Researcher: The target is the SUF system FeS cluster assembly SufBD core domain-containing protein from Gammaproteobacteria.

Target sequence: MEEGAVVRIAPGTVVEKPILLQFLSRAGQPVMSHPRVLVEAGSRSEATLIEHYTGETEAANFTNVVAELMLDRGAILAHYKLQEAPLGDMHVASIHVEQGRDTRYTSYNLSLGGALVRNDLISDLNGQGAETNFWACSSVRVVSTSITTPR

Starting minibinder: MPRTYLARYDGEWYLLIVKDDGAILLNLKDPSPQEVTYDDDPDEPEFYDEDGNLLEFDEDDYIELR

In silico complex, binder last:
Amino acid sequence: MEEGAVVRIAPGTVVEKPILLQFLSRAGQPVMSHPRVLVEAGSRSEATLIEHYTGETEAANFTNVVAELMLDRGAILAHYKLQEAPLGDMHVASIHVEQGRDTRYTSYNLSLGGALVRNDLISDLNGQGAETNFWACSSVRVVSTSITTPR
Amino acid sequence: MPRTYLARYDGEWYLLIVKDDGAILLNLKDPSPQEVTYDDDPDEPEFYDEDGNLLEFDEDDYIELR
Repeated sequence: MEEGAVVRIAPGTVVEKPILLQFLSRAGQPVMSHPRVLVEAGSRSEATLIEHYTGETEAANFTNVVAELMLDRGAILAHYKLQEAPLGDMHVASIHVEQGRDTRYTSYNLSLGGALVRNDLISDLNGQGAETNFWACSSVRVVSTSITTPR
Repeated sequence: MPRTYLARYDGEWYLLIVKDDGAILLNLKDPSPQEVTYDDDPDEPEFYDEDGNLLEFDEDDYIELR
């Protein structure tokens, strides 16, 4: 059973409404899932992507995500991961971001539930002026890190 | 039980995160947590900024994330 999403944003498009991807665990026995997420952000596009993960209390689900995000020249992407899965759930993600010239990718990790979560993010900065930012929030604290290439 | 909403207010999109010990509002374009207060109406809670002003979220763009 394949799970996943493909998001393609046309060049020059500013998507004003956040794009919401929900990954909802079904009730019953423990489930292992392997969602695949593919995002193609066209040149000079702007968008906000929200991935929302939930699960039933004491279901003990395991989720293993592979995500590939491709940002073409000048694209701006804000990427939220809302983790609300409960204690006993496990979530592992491999997130690969390819950034062209003058792109901006910002990763926001919001840990709102009790699940054990590991996100491995690799960003390939393939052009001048590419910027990658990392934010983590676990209540009212926000922590950020910026990585840029020279212009 | 924590409640999380995706909501639009004054032309901008926010995450509204409600926990037992408080609520925060995050602008999705420039995250800077703001503390908000709320009355806990079980049917339709109302949220207020730090100055006591009612946050009037757009009715069509006010979604509880479950």

Modeller: Every structure and binding effect discussed here is a computational prediction, not a measurement.

Researcher: What do T4N, I17V and K19Y do to the starting binder?

Modeller: The variant is predicted to bind far worse. In the starting binder's first two strands, Thr4 hydrogen-bonds to target Glu84, Ile17 rests against target Leu112, and Lys19 bonds to that leucine's backbone. The variant has no reliable placement, so its new contacts are unknown.

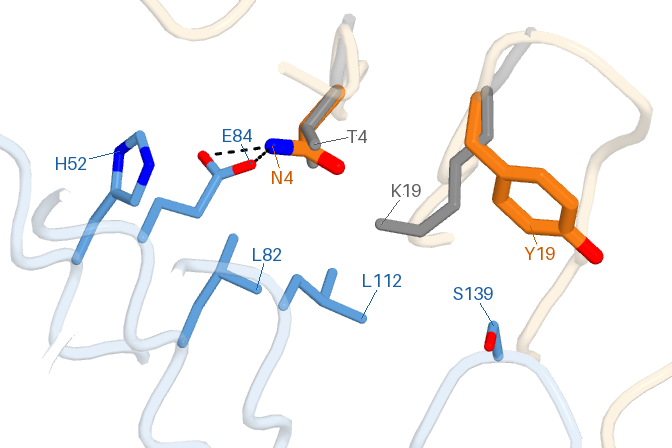
T4N and K19Y near target Glu84 and Leu112, with old side chains gray, new ones orange and target residues blue. The close-ups each come from a single predicted structure, whose polar contacts are dashed; only those that persist from model to model count as bonds in the text.

Researcher: What about T4Y, I24T and R66S?

Modeller: The predicted effect is strongly negative. Binder Ile24, in the third strand, has no lasting target contact, and loop residue Arg66 only grazes the surface. Tyrosine may be too bulky to replace threonine beside target Glu84, but the variant's position is too uncertain to tell.

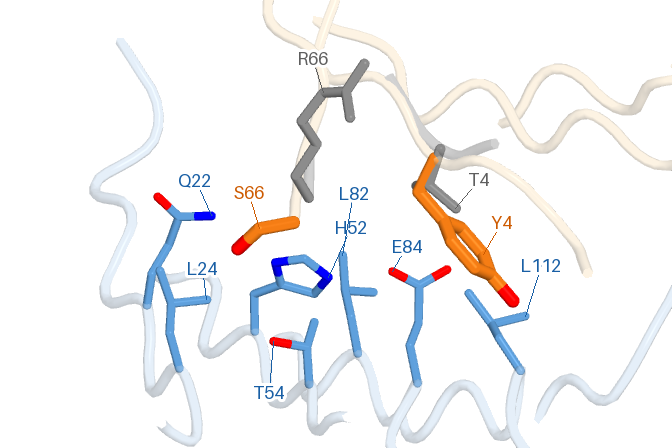
T4Y and R66S overlaid on the earlier pose, near target Gln22, His52 and Glu84.

Researcher: And P31G, P33T and L65I?

Modeller: This variant is predicted to bind better and becomes the incumbent, the design that later replacements build on. In the binder's fourth strand, Gly31 trades proline's packing against target Tyr108 for a backbone hydrogen bond to target Tyr80, while Thr33 loses a faint contact. Binder Ile65 keeps leucine's contact with target His52, adds target Leu20, and bonds through its backbone to target Gln22. Glycine's free amide and isoleucine's branching may suit these sites, though neither is tested alone.

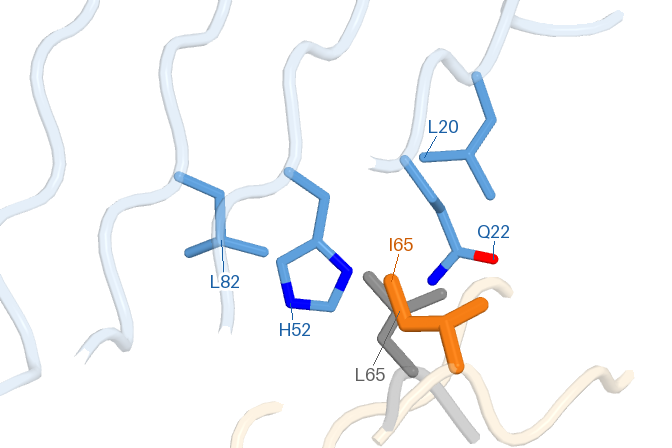
L65I beside target Leu20, Gln22 and His52.

Researcher: How do P2R, T4I and R66N fare on that background?

Modeller: They are expected to help, and all are carried into the new incumbent. Where binder Pro2 makes no stable contact, Arg2 lies against target Glu84 and Leu112, forming a salt bridge with the former and a hydrogen bond to the latter's backbone. Binder Ile4 exchanges threonine's hydrogen bond for packing against target Leu82 and Glu84. Binder Arg66, which by now reaches Glu84, gives way to an asparagine that keeps the packing and hydrogen bond without the salt bridge. Binder Ile17 loosens from Leu112, but fuller coverage of this partly charged, partly greasy patch may outweigh the losses.

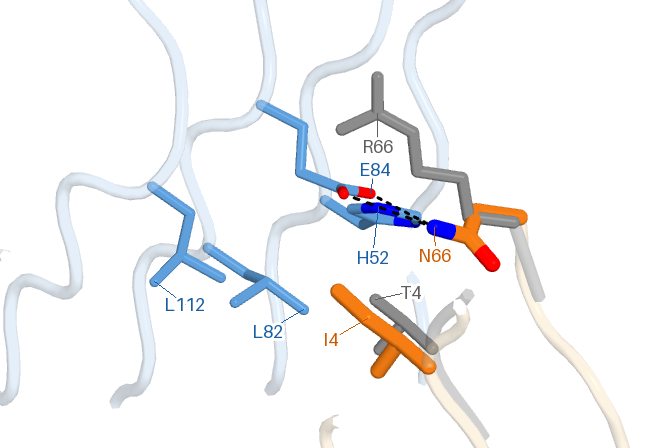
R66N and T4I near target Leu82, Glu84 and Leu112.

Researcher: What happens with W13M, L28Y and I65Q?

Modeller: They are predicted to destabilize the complex greatly. In the incumbent, second-strand Trp13 covers target Lys17 and Pro18 and bonds to the backbone of target Glu16. Binder loop residue Leu28 nestles among target Pro18, Ile50 and Tyr80. No dependable arrangement emerges for the variant, but losing the indole, crowding position 28 and making position 65 polar could each contribute.

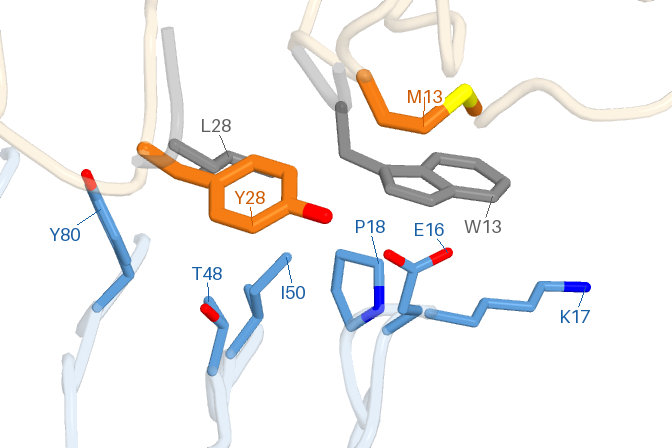
L28Y and W13M overlaid on the earlier pose, near target Lys17, Pro18 and Tyr80.

Researcher: Suppose the replacements are R2P, I65L and N66P.

Modeller: That variant is far inferior by the score. Binder Pro2 only brushes the patch that arginine holds. Binder Leu65 retains target His52 but loses target Leu20 and the bond to Gln22, while binder Pro66 leaves target Glu84 for Gln22. Both ends of the binder appear less well anchored.

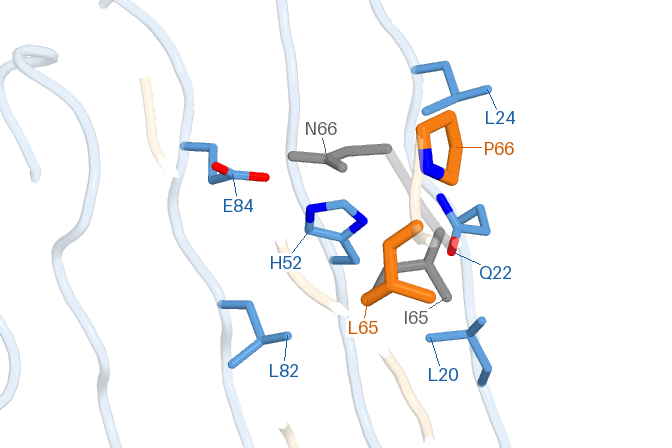
I65L and N66P near target Leu20, Gln22, His52 and Glu84.

Researcher: How about W13F, I17T and N66E?

Modeller: These are expected to hurt badly, and the binding geometry is unresolved. Phenylalanine lacks the ring NH that binder Trp13 can offer the target backbone, threonine makes a marginal hydrophobic contact more polar, and binder Glu66 could repel target Glu84, asparagine's partner.

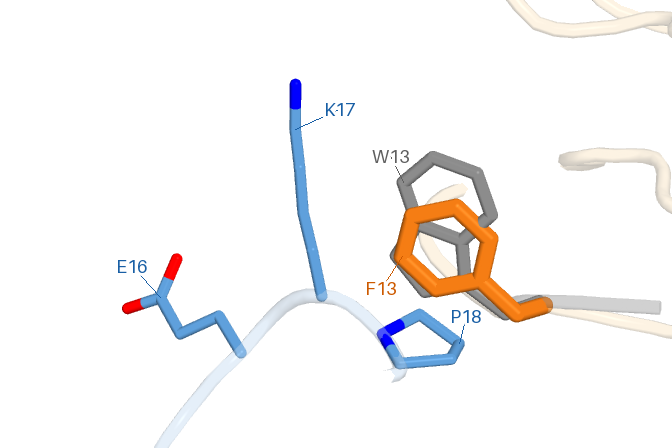
W13F beside target Glu16, Lys17 and Pro18.

Researcher: What follows from R2Q, L6W and W13Q?

Modeller: Binding is predicted to be much worse. Binder Leu6, in the first strand, and Trp13 both lean on target Pro18. Enlarging one and making the other polar could spoil that fit, while Gln2 removes a binder charge. There is no trustworthy structure to check this against.

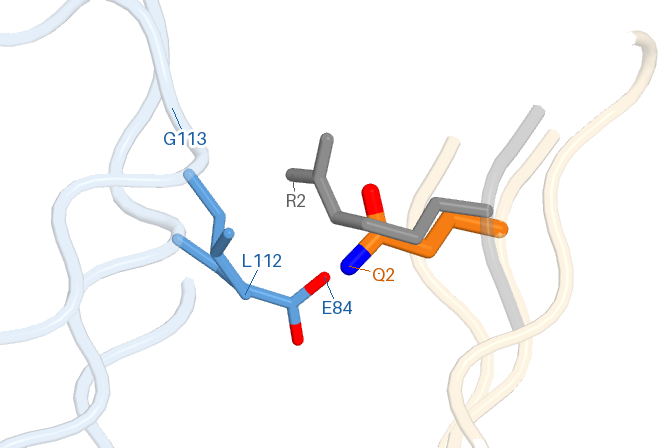
R2Q overlaid on the earlier pose, near target Glu84 and Leu112.

Researcher: And R2N, N27L and I65Y?

Modeller: The predicted effect is large and negative, with no settled docking. Binder Asn27, in the third strand, bonds to target Tyr80 through its backbone, which leucine could also do. Asparagine may lack the reach of binder Arg2, and tyrosine may crowd the site at target Leu20 and His52.

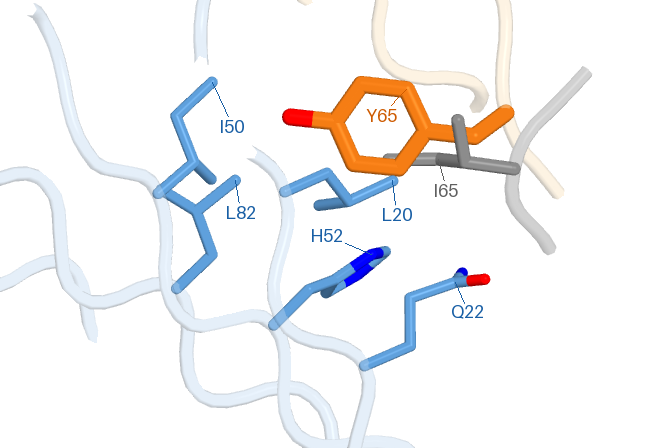
I65Y beside target Leu20, Gln22 and His52.

Researcher: What do R2K, I4K and D61W give?

Modeller: By the score, a far inferior variant. Binder Lys4 gains a salt bridge to target Glu84 but gives up target Leu82, and binder Trp61 firms up a slight loop contact with target Lys17. Meanwhile binder Lys2 disengages, Leu28 loses target Ile50, and Ile65 loses target Leu20 and Gln22. The local gains seem to come with a poorer overall fit.

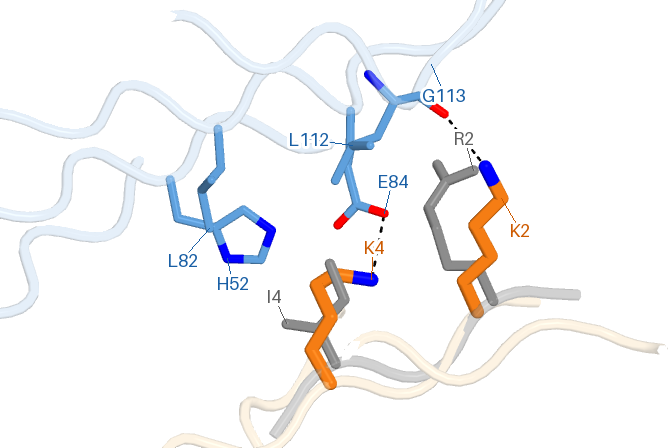
I4K and R2K near target Leu82, Glu84 and Leu112.

Researcher: How does the incumbent respond to R2P, L26I and G31M?

Modeller: It is predicted to bind far worse. Binder Met31 spreads across target Tyr80, Thr106, Tyr108 and Trp135, but glycine's backbone bond disappears, as does the one from binder Asp30 to Tyr108. Binder Leu26, in the third strand, sits against target Tyr80 and Leu110, whereas isoleucine only skims Leu110. Binder Pro2 forfeits arginine's bonds, and Leu28 leaves target Ile50. The added packing apparently cannot compensate.

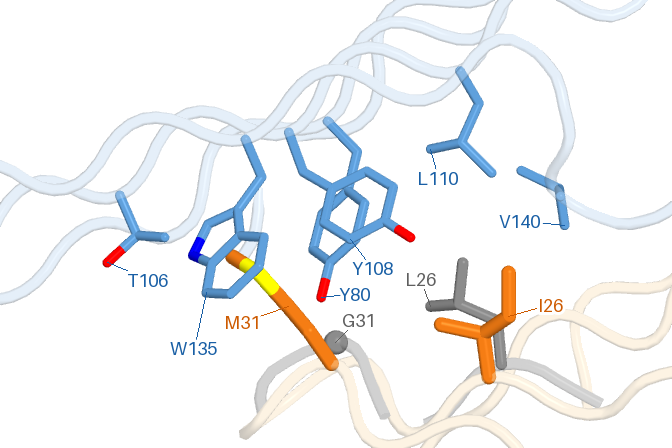
G31M and L26I among target Tyr80, Tyr108, Leu110 and Trp135.

Researcher: What about R2Y, L28I and D30I?

Modeller: A large destabilization is predicted, and the binder cannot be placed with confidence. Its loop residues Leu28 and Asp30 normally make backbone bonds to target Tyr80 and Tyr108. Isoleucine branches close to the backbone and might distort that loop, although the loss of binder Arg2 may also matter.

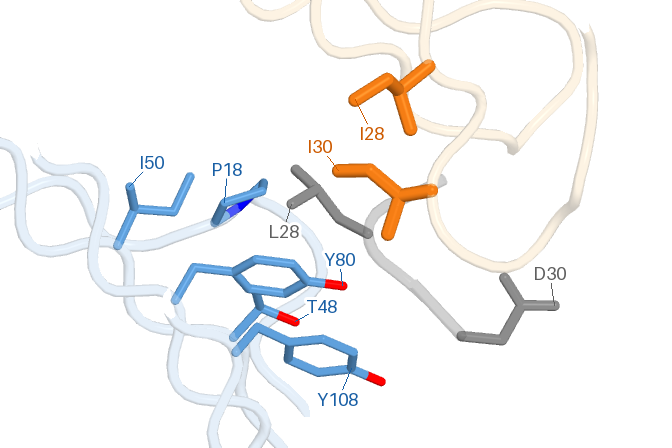
L28I and D30I overlaid on the earlier pose, near target Ile50, Tyr80 and Tyr108.

Researcher: And R2P, I65L and N66R?

Modeller: This variant is inferior by the score. Binder Pro2 again lacks arginine's bonds, Leu65 keeps its packing but not the bond to target Gln22, and Arg66 leaves target Glu84. The setback is smaller than for the otherwise identical Pro66 variant, perhaps because a less constrained end lets Leu65 stay against target Leu20.

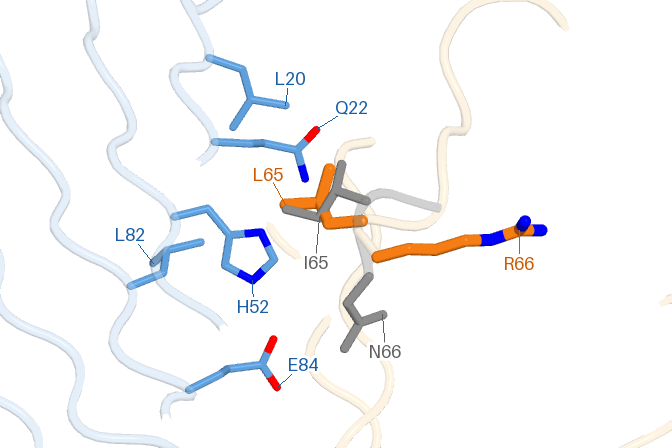
I65L and N66R near target Leu20, Gln22, His52 and Glu84.

Researcher: What comes of R2T, W13D and L15D?

Modeller: They are expected to hurt severely. Binder Asp13 would put a negative charge near target Glu16, and Asp15 another where leucine lightly meets target Ile50 and Leu82. Threonine also lacks arginine's reach. These remain inferences, since no clear binding mode emerges.

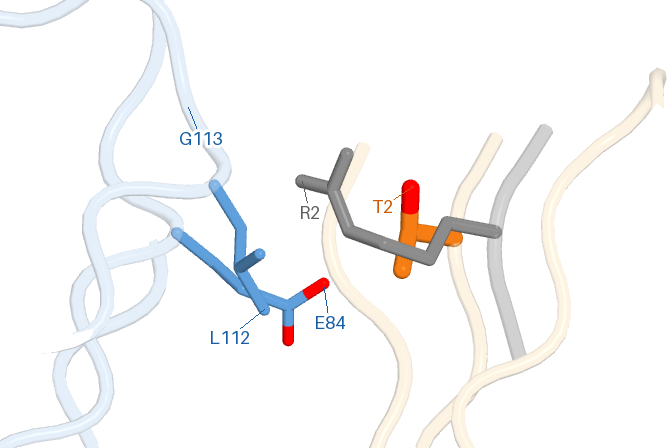
R2T overlaid on the earlier pose, near target Glu84 and Leu112.

Researcher: How do W13Y, L26I and G31I compare with the incumbent?

Modeller: Predicted binding is much worse. Binder Tyr13 still covers target Lys17 and Pro18 but misses the bond to Glu16. Binder Ile26 shifts from target Tyr80 and Leu110 to Tyr108, and binder Ile31 swaps its backbone bond for packing against target Thr106, Tyr108 and Trp135. Binder Asp30 loses its bond and Leu28 its contact with target Ile50, echoing the Met31 variant.

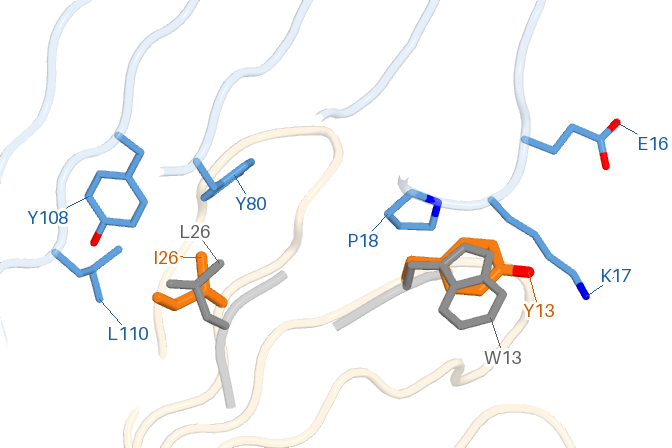
W13Y and L26I near target Glu16, Pro18, Tyr80 and Tyr108.

Researcher: What about L6A, I17V and L28G?

Modeller: The predicted effect is strongly negative. Each binder side chain shrinks, which probably strips hydrophobic cover from target Pro18, Ile50 and Tyr80, though the modelled complex is too uncertain to show it.

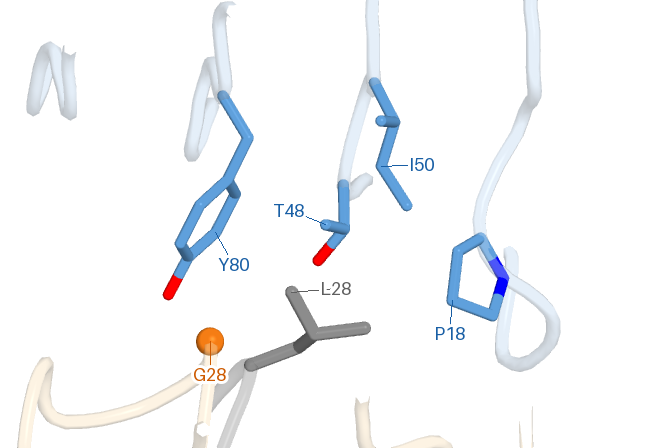
L28G overlaid on the earlier pose, near target Pro18, Ile50 and Tyr80.

Researcher: And R2I, D10R and I63E?

Modeller: The predicted effect is about neutral, so the incumbent stays. Binder Ile2 keeps contact with target Leu112 without arginine's salt bridge or hydrogen bond. Binder positions 10 and 63 make no persistent contact before or after. Hydrophobic packing may therefore suffice at position 2, unless the other replacements offset a loss.

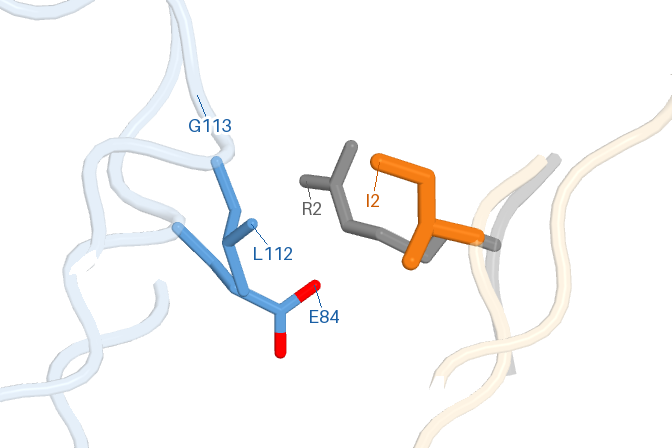
R2I beside target Glu84, Leu112 and Gly113.

Researcher: Which design is best overall?

Modeller: The one carrying P2R, T4I, P31G, P33T, L65I and R66N. It is predicted to bind far better than the start, with a confidently modelled interface.

Final sequence: MRRIYLARYDGEWYLLIVKDDGAILLNLKDGSTQEVTYDDDPDEPEFYDEDGNLLEFDEDDYIEIN

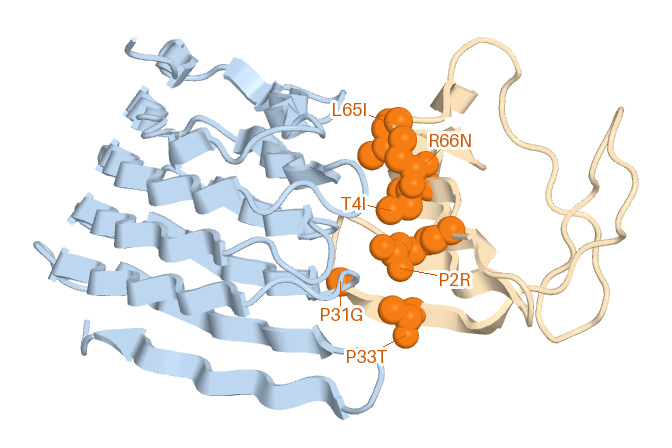
The final complex, with the target pale blue, the binder pale orange and side chains that differ from the start as orange spheres.

Researcher: What does this target want from a binder?

Modeller: The predictions favor hydrophobic cover over target Pro18, Ile50, Tyr80 and Leu110, supplied by binder leucines 6, 26 and 28. Beside them, binder Trp13 combines a broad ring with a hydrogen bond, and Arg8 pairs with target Glu16. The binder backbone at 27, 28, 30 and 31 bonds to target Tyr80 or Tyr108, an arrangement that seems to suit glycine at 31.

Around target Leu82, Glu84 and Leu112, the favored binder has Ile4, a hydrogen-bonding Asn66, and a side chain at 2 that reaches Leu112, either arginine or possibly isoleucine. Binder Ile65 is favored against target Leu20, Gln22 and His52.

The predictions disfavor variants that replace binder Trp13 or Leu28, put proline at 2 or 66, or combine Ile26 with a bulky residue at 31. Because the replacements come in groups, these preferences are firmer for the combinations than for any single position.